Q: The target is the DUF2383 domain-containing protein from Pseudomonas, and the binder is a 65-residue minibinder.
Target sequence: MPTLDKTIAHLTRLQAICVEGRRTCRLLASGAQDALLRDFLGERERDYSALIVCLQIQITTYGGRATWHVSLAGLWQRCWYELTSLFAPTNDRTRLEVALRLETRSRRGFESLLAQELSPEFHQQLDGYHQRTIAAVKQLQSALEQWPHLDTLKREHHPDSEQIDSERHPHKWGQGT
Starting binder sequence: SEEEIADFILDGTRGIKRLARRDPDLAREAANDFADEMDDAIDAVFNGDDLDAILAFARRRRRRR

Modelled complex:
């Protein structure tokens, strides 16, 4: 595949992931029981919203040529959307699992796109979003690993975990930024 | 072919939805497995690998179900 066509394909693939990501974050946040999880999902939704726009600008700049590879990825995204009803989650653990899958797919998309030859300005713009996605994956993995403990604390009504996320340095789920 | 890949995706999705009527927990596990297979297949597609070989591999994994 020619280098320019490959770059357009990766841009379009990442944009498709972001469209589904925005929708998924909205859905999960609307049901999220934990306020820190809602805030996290809201931040991720805003990133996906901004990415959709900046990726569209780049796709348009490159002439917007789509390939059948993009059509295949689009079909899978639509099918995955139909399957998300199986994860009509009634609890935050399931919401974390769905979010982790989304963010892991996003991370793969960033890695593939950033391997392409991009303008320095666009590369720098993507780097910021990419690092936030890497952090999101780590935060979700940590939260799931600790879930039995976190679930116990929530049943004992420990709302302080909601405020830890807003203070500063992120090391665990419940600490923002 | 592209049509065969599309049929694989559609058939897998329908199969999981049918399973969900009997056993929702197993269907969720199957959906996660399918998503992992599709993530790998899509990465291979964008790296230029042979799609027919990828589909043959995925079909062998699924026939055990």
């Amino acid at each position: 595949m020619p280098t320019l066509d490959k770059t357009i394909a990766h841009l379009t693939r990442l944009q498709a992931i972001c469209v589904e990501g925005r929708r998924t974050c909205r859905l999960l946040a609307s049901g999220a029981q934990d306020a820190l999880l809602r805030d996290f999902l809201g931040e991720r939704e805003r990133d996906y919203s901004a990415l959709i726009v900046c990726l569209q600008i780049q796709i348009t700049t490159y002439g917007g040529r789509a390939t059948w590879h993009v059509s295949l990825a689009g079909l899978w995204q639509r099918c995955w959307y139909e399957l998300t009803s199986l994860f009509a989650p009634t609890n935050d653990r399931t919401r974390l699992e769905v979010a982790l899958r989304l963010e892991t797919r996003s991370r793969r998309g960033f890695e593939s796109l950033l391997a392409q030859e991009l303008s320095p300005e666009f590369h720098q713009q993507l780097d910021g979003y990419h690092q936030r996605t890497i952090a999101a994956v780590k935060q979700l993995q940590s939260a799931l690993e600790q879930w039995p403990h976190l679930d116990t604390l929530k049943r004992e009504h420990h709302p302080d975990s909601e405020q830890i996320d807003s203070e500063r340095h992120p090391h665990k789920w419940g600490q923002g930024t | 072919s592209e049509e065969e890949i599309a049929d694989f995706i559609l058939d897998g999705t329908r199969g999981i939805k049918r399973l969900a009527r009997r056993d929702p927990d197993l269907a969720r596990e199957a959906a996660n497995d399918f998503a992992d297979e599709m993530d790998d297949a899509i990465d291979a597609v964008f790296n230029g690998d042979d799609l027919d070989a990828i589909l043959a591999f995925a079909r062998r994994r699924r026939r055990r179900r």
Every effect discussed here is computed from a predicted structure, and none has been confirmed by experiment. The starting design is the first reference. Take the mutant M38->L/I42->E. Both positions are in the binder's helix 2, where M38 packs against the target's W76 and I42 against the target's R13 and W76. Is it predicted to gain or lose affinity?

A: It is predicted to lose affinity, so the reference is unchanged. The modelled pose is too uncertain for the new contacts to be read. A likely reason is that glutamate puts a charge where a greasy side chain had rested on a tryptophan, but the two mutations came together, so neither can be blamed alone.

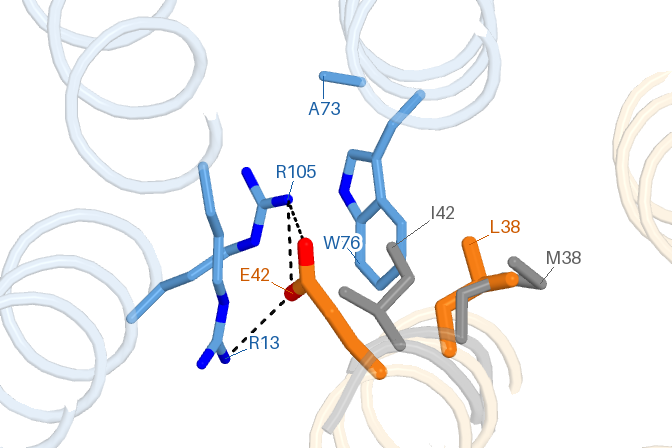
Close-up of M38->L/I42->E near target residues R13, A73, W76 and R105, with the old side chains gray, the new ones orange and the target blue. Each close-up shows one of several predicted models, with close polar atoms joined by dashes; the discussion ignores those that don't recur across predictions.

Q: Next is A35->R, also in helix 2. The alanine sits against the target's W76 and W80. Which describes the mutant better, a stronger predicted binder than the reference or a weaker one?

A: A much stronger one, by prediction, and R35 is carried into the new reference. The arginine still lies on W76 and W80 and now forms a salt bridge with the target's E20. That added charge pairing probably accounts for much of the gain, even though R35 also comes near the target's R105, which has the same charge.

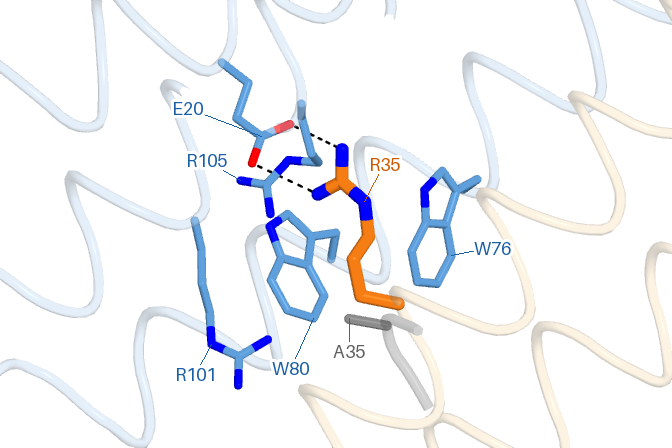
Close-up of A35->R with target residues E20, W76, W80, R101 and R105.

Q: D43->Q changes a helix 2 aspartate that forms salt bridges with the target's R13 and R108. Is the mutant expected to bind better than the reference?

A: No, worse. Q43 only grazes the target's H10 and S112, and both salt bridges are gone. Glutamine is polar but uncharged, so it probably cannot replace the attraction aspartate had for two arginines.

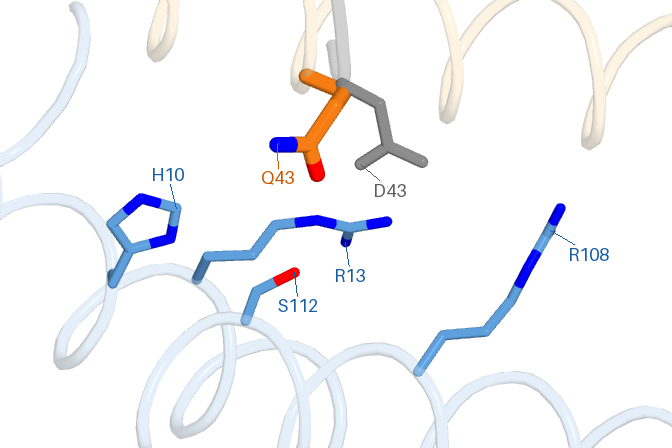
Close-up of D43->Q with target residues H10, R13, R108 and S112.

Q: N32->L is in helix 2 as well, where the asparagine packs on the target's R101. Is this mutation predicted to be affinity-enhancing, affinity-reducing or neutral?

A: Affinity-reducing. L32 keeps R101 and adds the target's F87, which looks like a gain locally. Elsewhere, though, the binder's R28 loses a hydrogen bond to the backbone of F87, and D40 and D43 lose their salt bridges with R108. Those lost polar contacts may outweigh the added greasy one.

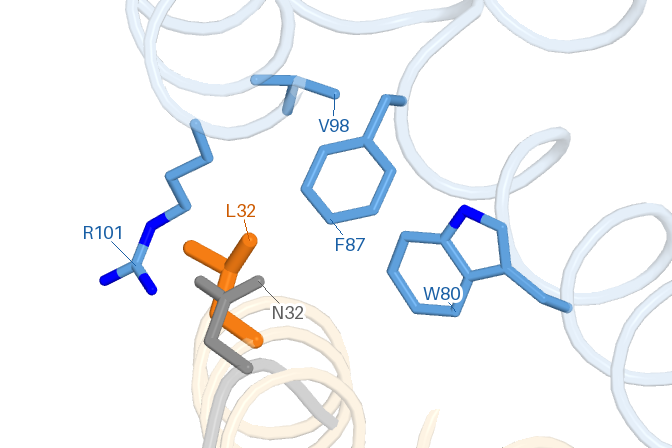
Close-up of N32->L with target residues W80, F87, V98 and R101.

Q: Now N32->L returns in company: L26->R/N32->L/D39->S/I42->L, all in helix 2. L26 has no steady target contact, and N32 packs on R101. D39 forms a salt bridge with R13 and packs on R105, while I42 packs on R13. Is the predicted binder weaker or stronger?

A: Stronger, and all four mutations join the reference. L32 now packs on the target's F87, V98 and R101, and its backbone hydrogen-bonds to R101. L42 touches both R13 and W76. S39 keeps R105 but gives up the salt bridge, and R26 still touches nothing steadily. R28 now hydrogen-bonds to the backbone of L86 and P89. Wider greasy contact may help, but the four arrived together and none can be credited alone.

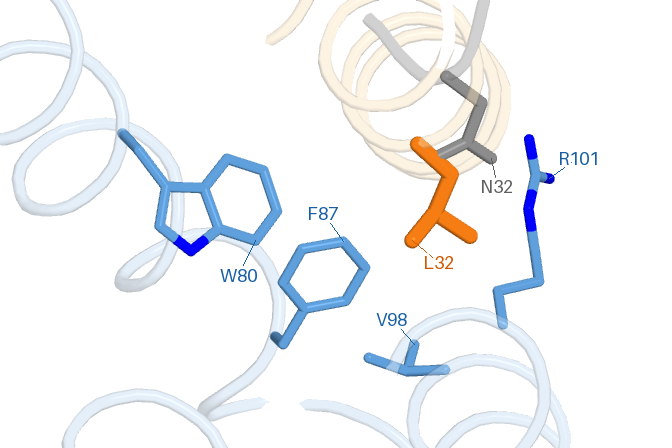
Close-up of N32->L, from the mutant L26->R/N32->L/D39->S/I42->L, with target residues W80, F87, V98 and R101.

Q: Against that reference, consider L32->N/R35->G/E37->A/L42->I. L32 and L42 have the contacts just described, R35 holds E20 and lies on W76 and W80, and E37 has no steady target contact. In which direction is predicted binding pushed?

A: Sharply downward. N32 keeps only R101, G35 just brushes the two tryptophans, and the salt bridge to E20 is gone. I42 touches the same residues as L42 did, and A37 still touches none. R28 also loses its bonds to the target's backbone. Losing two large side chains at 32 and 35 is a plausible cause, though the mutant cannot separate them.

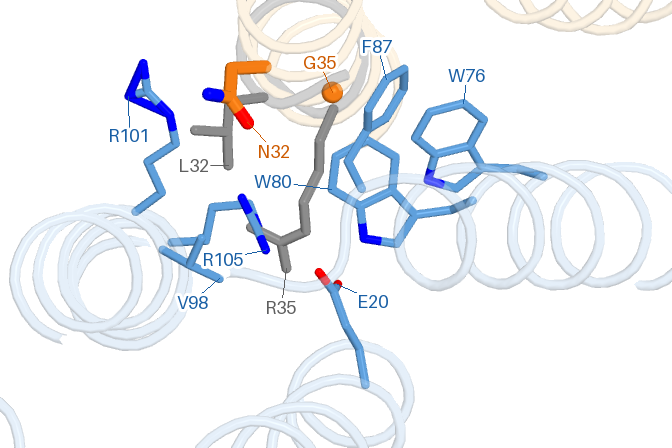
Close-up of L32->N and R35->G, from the four-mutation mutant, with target residues E20, W76, W80, F87, V98, R101 and R105.

Q: E2->S/R35->V pairs a helix 1 position with a helix 2 one. E2 packs on the target's W68, and R35 has its salt bridge with E20 and its packing on W76 and W80. Does the mutant gain or lose predicted affinity?

A: It loses a great deal. S2 still packs on W68. V35 stays on both tryptophans and adds R101, but it carries no charge to pair with E20, which is the likeliest weakness. The binder's D33 also loses a salt bridge with R101, and L32 loses its backbone hydrogen bond there.

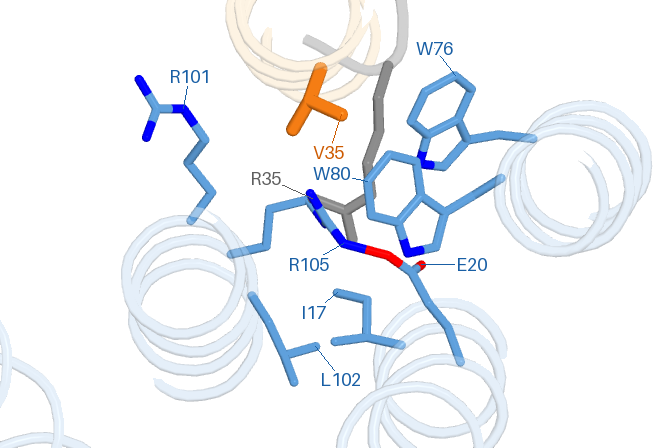
Close-up of R35->V, from the mutant E2->S/R35->V, with target residues I17, E20, W76, W80, R101, L102 and R105.

Q: R35->G/L42->I removes the same arginine and swaps the leucine that packs on R13 and W76. Is it predicted to be a stronger binder than the reference or a weaker one?

A: A weaker one. G35 only skims W76, W80 and R105, while I42 packs on the target's A73 and W76 but leaves R13. The salt bridges from D33 to R101 and from D40 to R105 disappear too. Glycine has no side chain with which to reach E20, a probable part of the loss, although L42->I may contribute.

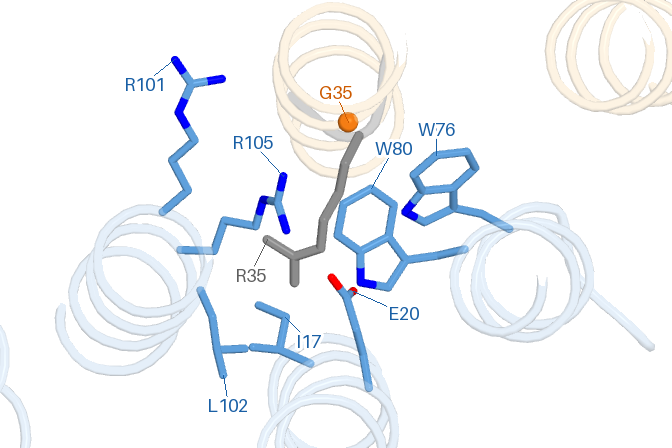
Close-up of R35->G, from the mutant R35->G/L42->I, with target residues I17, E20, W76, W80, R101, L102 and R105.

Q: D33->P replaces a helix 2 aspartate that forms a salt bridge with the target's R101. Is the mutant expected to bind better?

A: No, worse. P33 makes no steady target contact. Nearby, R28 loses its hydrogen bond to the backbone of P89, and at the far end E2 trades its packing on W68 for a hydrogen bond to H69. The simplest inference is that proline offers no negative charge to R101.

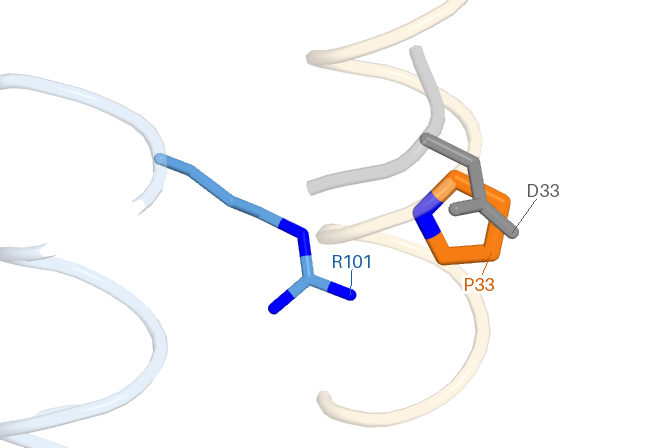
Close-up of D33->P with target residue R101.

Q: N47->S lies at the end of helix 2, where the asparagine just brushes the target's H10. Would you class it as enhancing, reducing or neutral for predicted affinity?

A: Neutral, so the reference stays. S47 brushes the target's M1 instead, and L42 picks up contact with L72 and A73. Position 47 probably matters little because neither side chain does much at the surface.

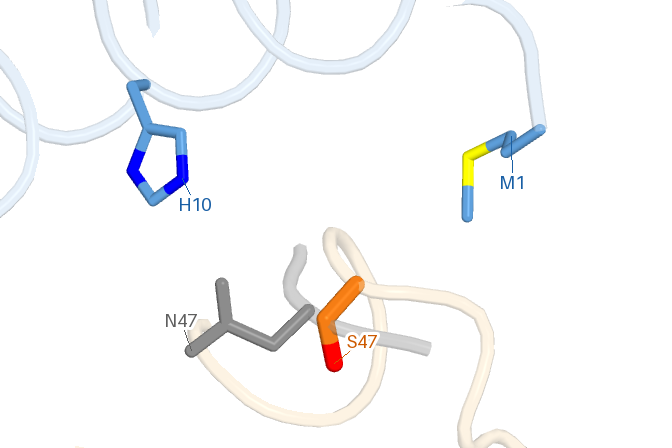
Close-up of N47->S with target residues M1 and H10.

Q: I9->M/R26->L/R35->G/A53->D spans all three helices. I9 packs on the target's L75, W76 and C79, and R35 has its usual contacts with E20, W76 and W80. R26 and A53 have no steady contact. Weaker or stronger, by prediction?

A: Neither; it comes out about the same. M9 keeps L75 and W76 but drops C79, which M38 now reaches. G35 only skims W80 and R105, and L26 and D53 touch nothing steadily. The salt bridges from R35 to E20 and from D33 to R101 are both lost, so the contacts do not explain why the prediction holds level.

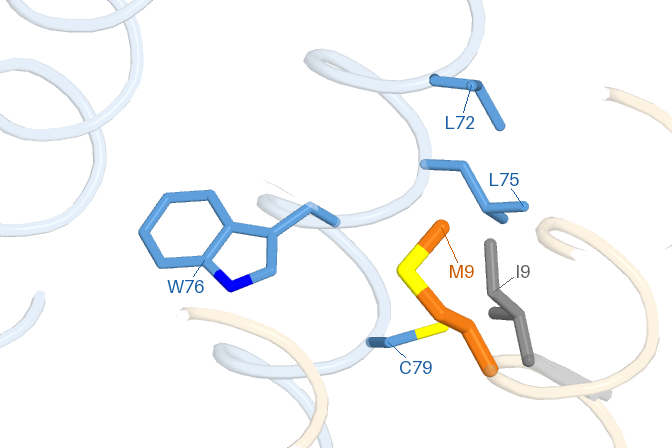
Close-up of I9->M, from the four-mutation mutant, with target residues L72, L75, W76 and C79.

Q: E2->K/R28->Q/A31->R/R35->H changes E2, which packs on W68, and R28, which packs on L86 and F87 and hydrogen-bonds to the backbone of L86 and P89. It also changes A31, which packs on L83, and R35, with its E20 salt bridge and tryptophan contacts. Which way does predicted binding move?

A: Far downward. K2 merely grazes L72, and Q28 keeps F87 but loses the backbone bonds. R31 gains plenty, packing on W80, L83 and F87 and hydrogen-bonding to T84. H35 lies on W76, W80, R101 and R105 without the salt bridge to E20. L32 loses F87, V98 and its bond to R101. The bulky R31 may crowd out some of its neighbors' contacts, but four changes at once leave the cause open.

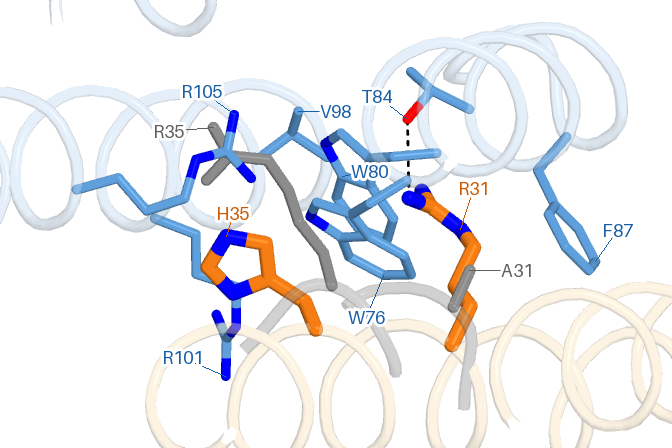
Close-up of A31->R and R35->H, from the four-mutation mutant, with target residues W76, W80, T84, F87, V98, R101 and R105.

Q: L32->Q/D33->N/D40->E/L51->E changes three helix 2 positions and one in helix 3. L32 packs on F87, V98 and R101, D33 pairs with R101, D40 pairs with R105 and R108, and L51 packs on W68. Does the mutant gain or lose predicted affinity?

A: It loses affinity heavily. Q32 hardly meets R101, N33 has no steady contact, and E51 still packs on W68. E40 keeps the negative charge yet pairs with neither arginine, and R28 loses its backbone bonds. The loss of greasy contact at 32 and of charge pairing at 33 and 40 fits the result, with no way to rank them.

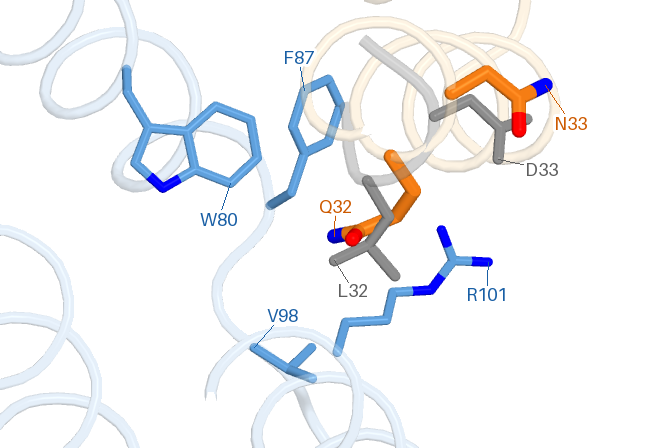
Close-up of L32->Q and D33->N, from the four-mutation mutant, with target residues W80, F87, V98 and R101.

Q: R35->G/V45->L removes R35, with its E20, W76 and W80 contacts, and enlarges V45, which packs on W68 near the end of helix 2. Is this a stronger or a weaker predicted binder?

A: Neither; the two are predicted to be equivalent. G35 just brushes W76 and R105, and D33 and D40 lose salt bridges with R101 and R105. L45 packs on both W68 and H69, and F46 gains A73. The larger leucine may offset part of what R35 gave, but this pairing cannot prove it.

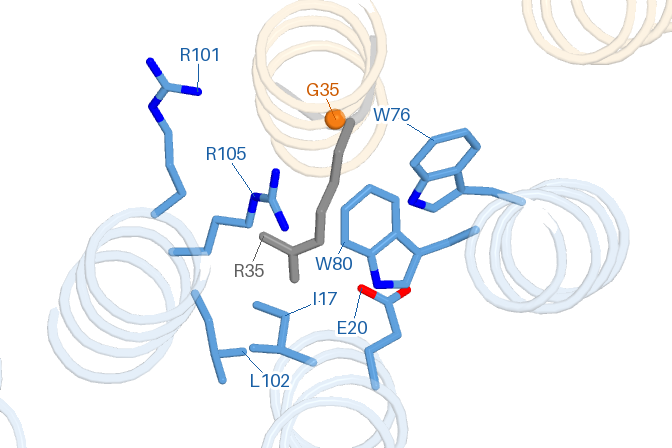
Close-up of R35->G, from the mutant R35->G/V45->L, with target residues I17, E20, W76, W80, R101, L102 and R105.

Q: S39->D puts back the starting design's aspartate where the serine now packs on R105. Is predicted binding better with it?

A: No, worse, even though D39 forms salt bridges with R13 and R108 and still packs on R105. D40 meanwhile loses its salt bridge with R105, and R28 loses its bond to the backbone of P89. Perhaps the extra acid competes with its neighbors for the same arginines.

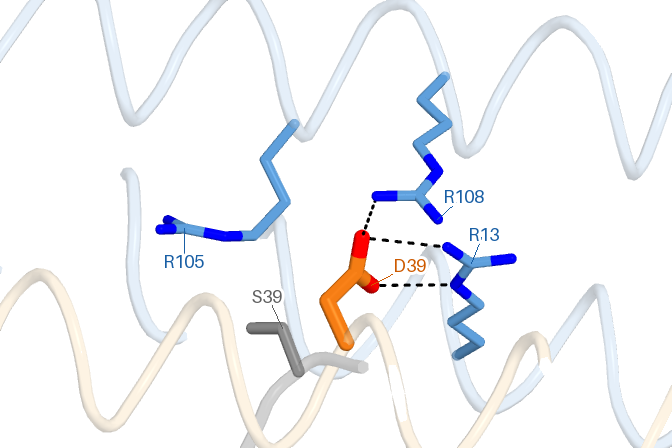
Close-up of S39->D with target residues R13, R105 and R108.

Q: I54->V/A58->L is entirely in helix 3, and neither old residue has a steady target contact. Enhancing, reducing or neutral, as modelled?

A: Enhancing, and both mutations are carried into the new reference. V54 and L58 do not touch the target either. The only contact change is that L42 now also packs on L72, too little to explain the gain.

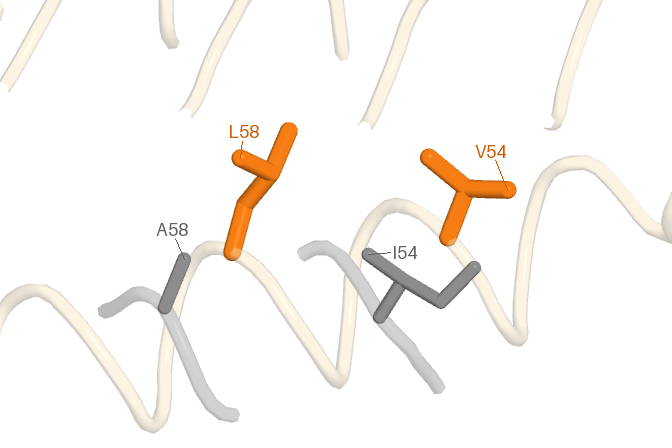
Close-up of I54->V/A58->L, with no target residue close enough to be drawn.

Q: From this reference, take R28->W/S39->D/V45->T/F46->Y. R28 packs on L86 and F87 and bonds to the backbone of L86 and P89. S39 packs on R105, and its backbone hydrogen-bonds to R13 and R105. V45 packs on H69, and F46 on A9, T12, R13, H69 and A73. Is the predicted binder weaker or stronger?

A: Much weaker. W28 packs on F87 and V98 but makes no backbone bonds. D39 gains a salt bridge with R105 and loses its own backbone bonds. T45 keeps H69, while Y46 drops H69 and A73. E29 also loses a salt bridge with R101. Tryptophan's lack of charge and its bulk make it a doubtful stand-in for R28, but the blame cannot be divided among the four.

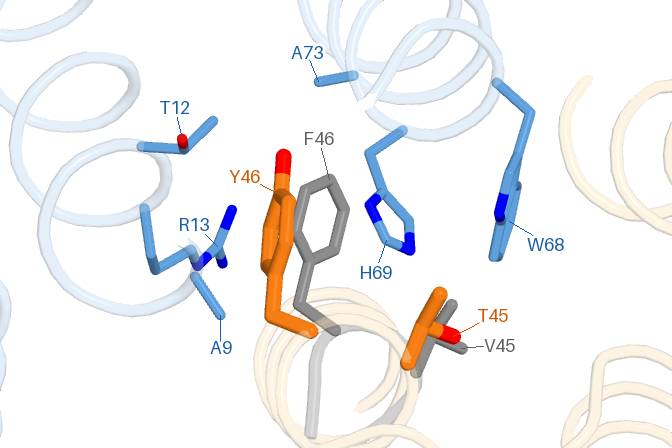
Close-up of V45->T and F46->Y, from the four-mutation mutant, with target residues A9, T12, R13, W68, H69 and A73.

Q: F34->V/R35->M changes neighbors in helix 2. F34 packs on W76, and R35 pairs with E20 and lies on W76 and W80. In which direction does predicted binding go?

A: Downward. V34 packs on L83 instead of W76. M35 touches W80, L83, T84, F87 and R101, a broad greasy contact, but has no charge for E20. I9 also leaves W76, and E29 and D33 lose their salt bridges with R101. Losing the charge at 35 is a reasonable partial explanation, with F34->V still a possible contributor.

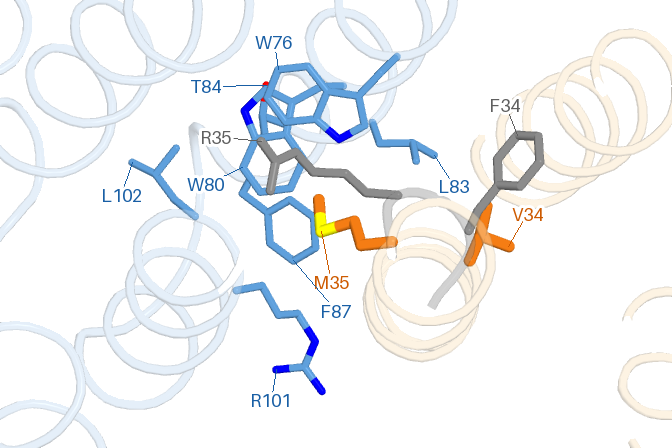
Close-up of F34->V/R35->M with target residues W76, W80, L83, T84, F87, R101 and L102.

Q: Which design ends up as the overall best?

A: The reference that gained I54->V/A58->L. It differs from the start by L26->R, N32->L, A35->R, D39->S, I42->L, I54->V and A58->L, and is predicted to bind far more strongly.
Final binder sequence: SEEEIADFILDGTRGIKRLARRDPDRAREAALDFRDEMSDALDAVFNGDDLDAVLAFLRRRRRRR

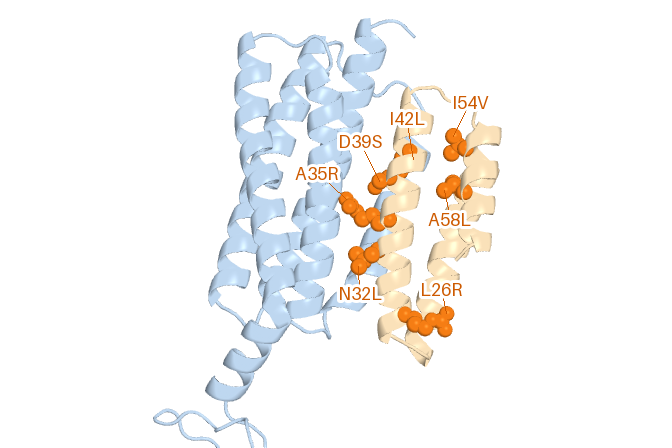
The whole final complex, with the target pale blue, the binder pale orange and the side chains that differ from the start shown as orange spheres.

Q: What, then, does this target want from a binder?

A: The predictions favor a greasy face on helix 1, with I5, I9 and L10 against the target's L72, L75, W76 and C79, and a helix 2 that mixes greasy and charged side chains. At 35 they favor arginine, which is long enough to lie on W76 and W80 and positive enough to pair with E20. Valine, histidine and methionine there all came with losses, and glycine ranged from neutral to far worse, always alongside other mutations.

The target's R13, R101, R105 and R108 call for acids at the right places. D43 has the clearest support, since glutamine alone weakens the prediction, and proline at 33 does too. More acid is not automatically better, because aspartate at 39 is worse than serine in the later design. R28 appears useful for its bonds to the target's backbone, though it was only ever replaced in company.

Leucine at 32 depends on its surroundings: it hurt alone, then belonged to a favorable set. At 42, leucine or isoleucine seems safer than glutamate. Position 47 looks tolerant, and helix 3 can matter without touching the target, for reasons the contacts leave open.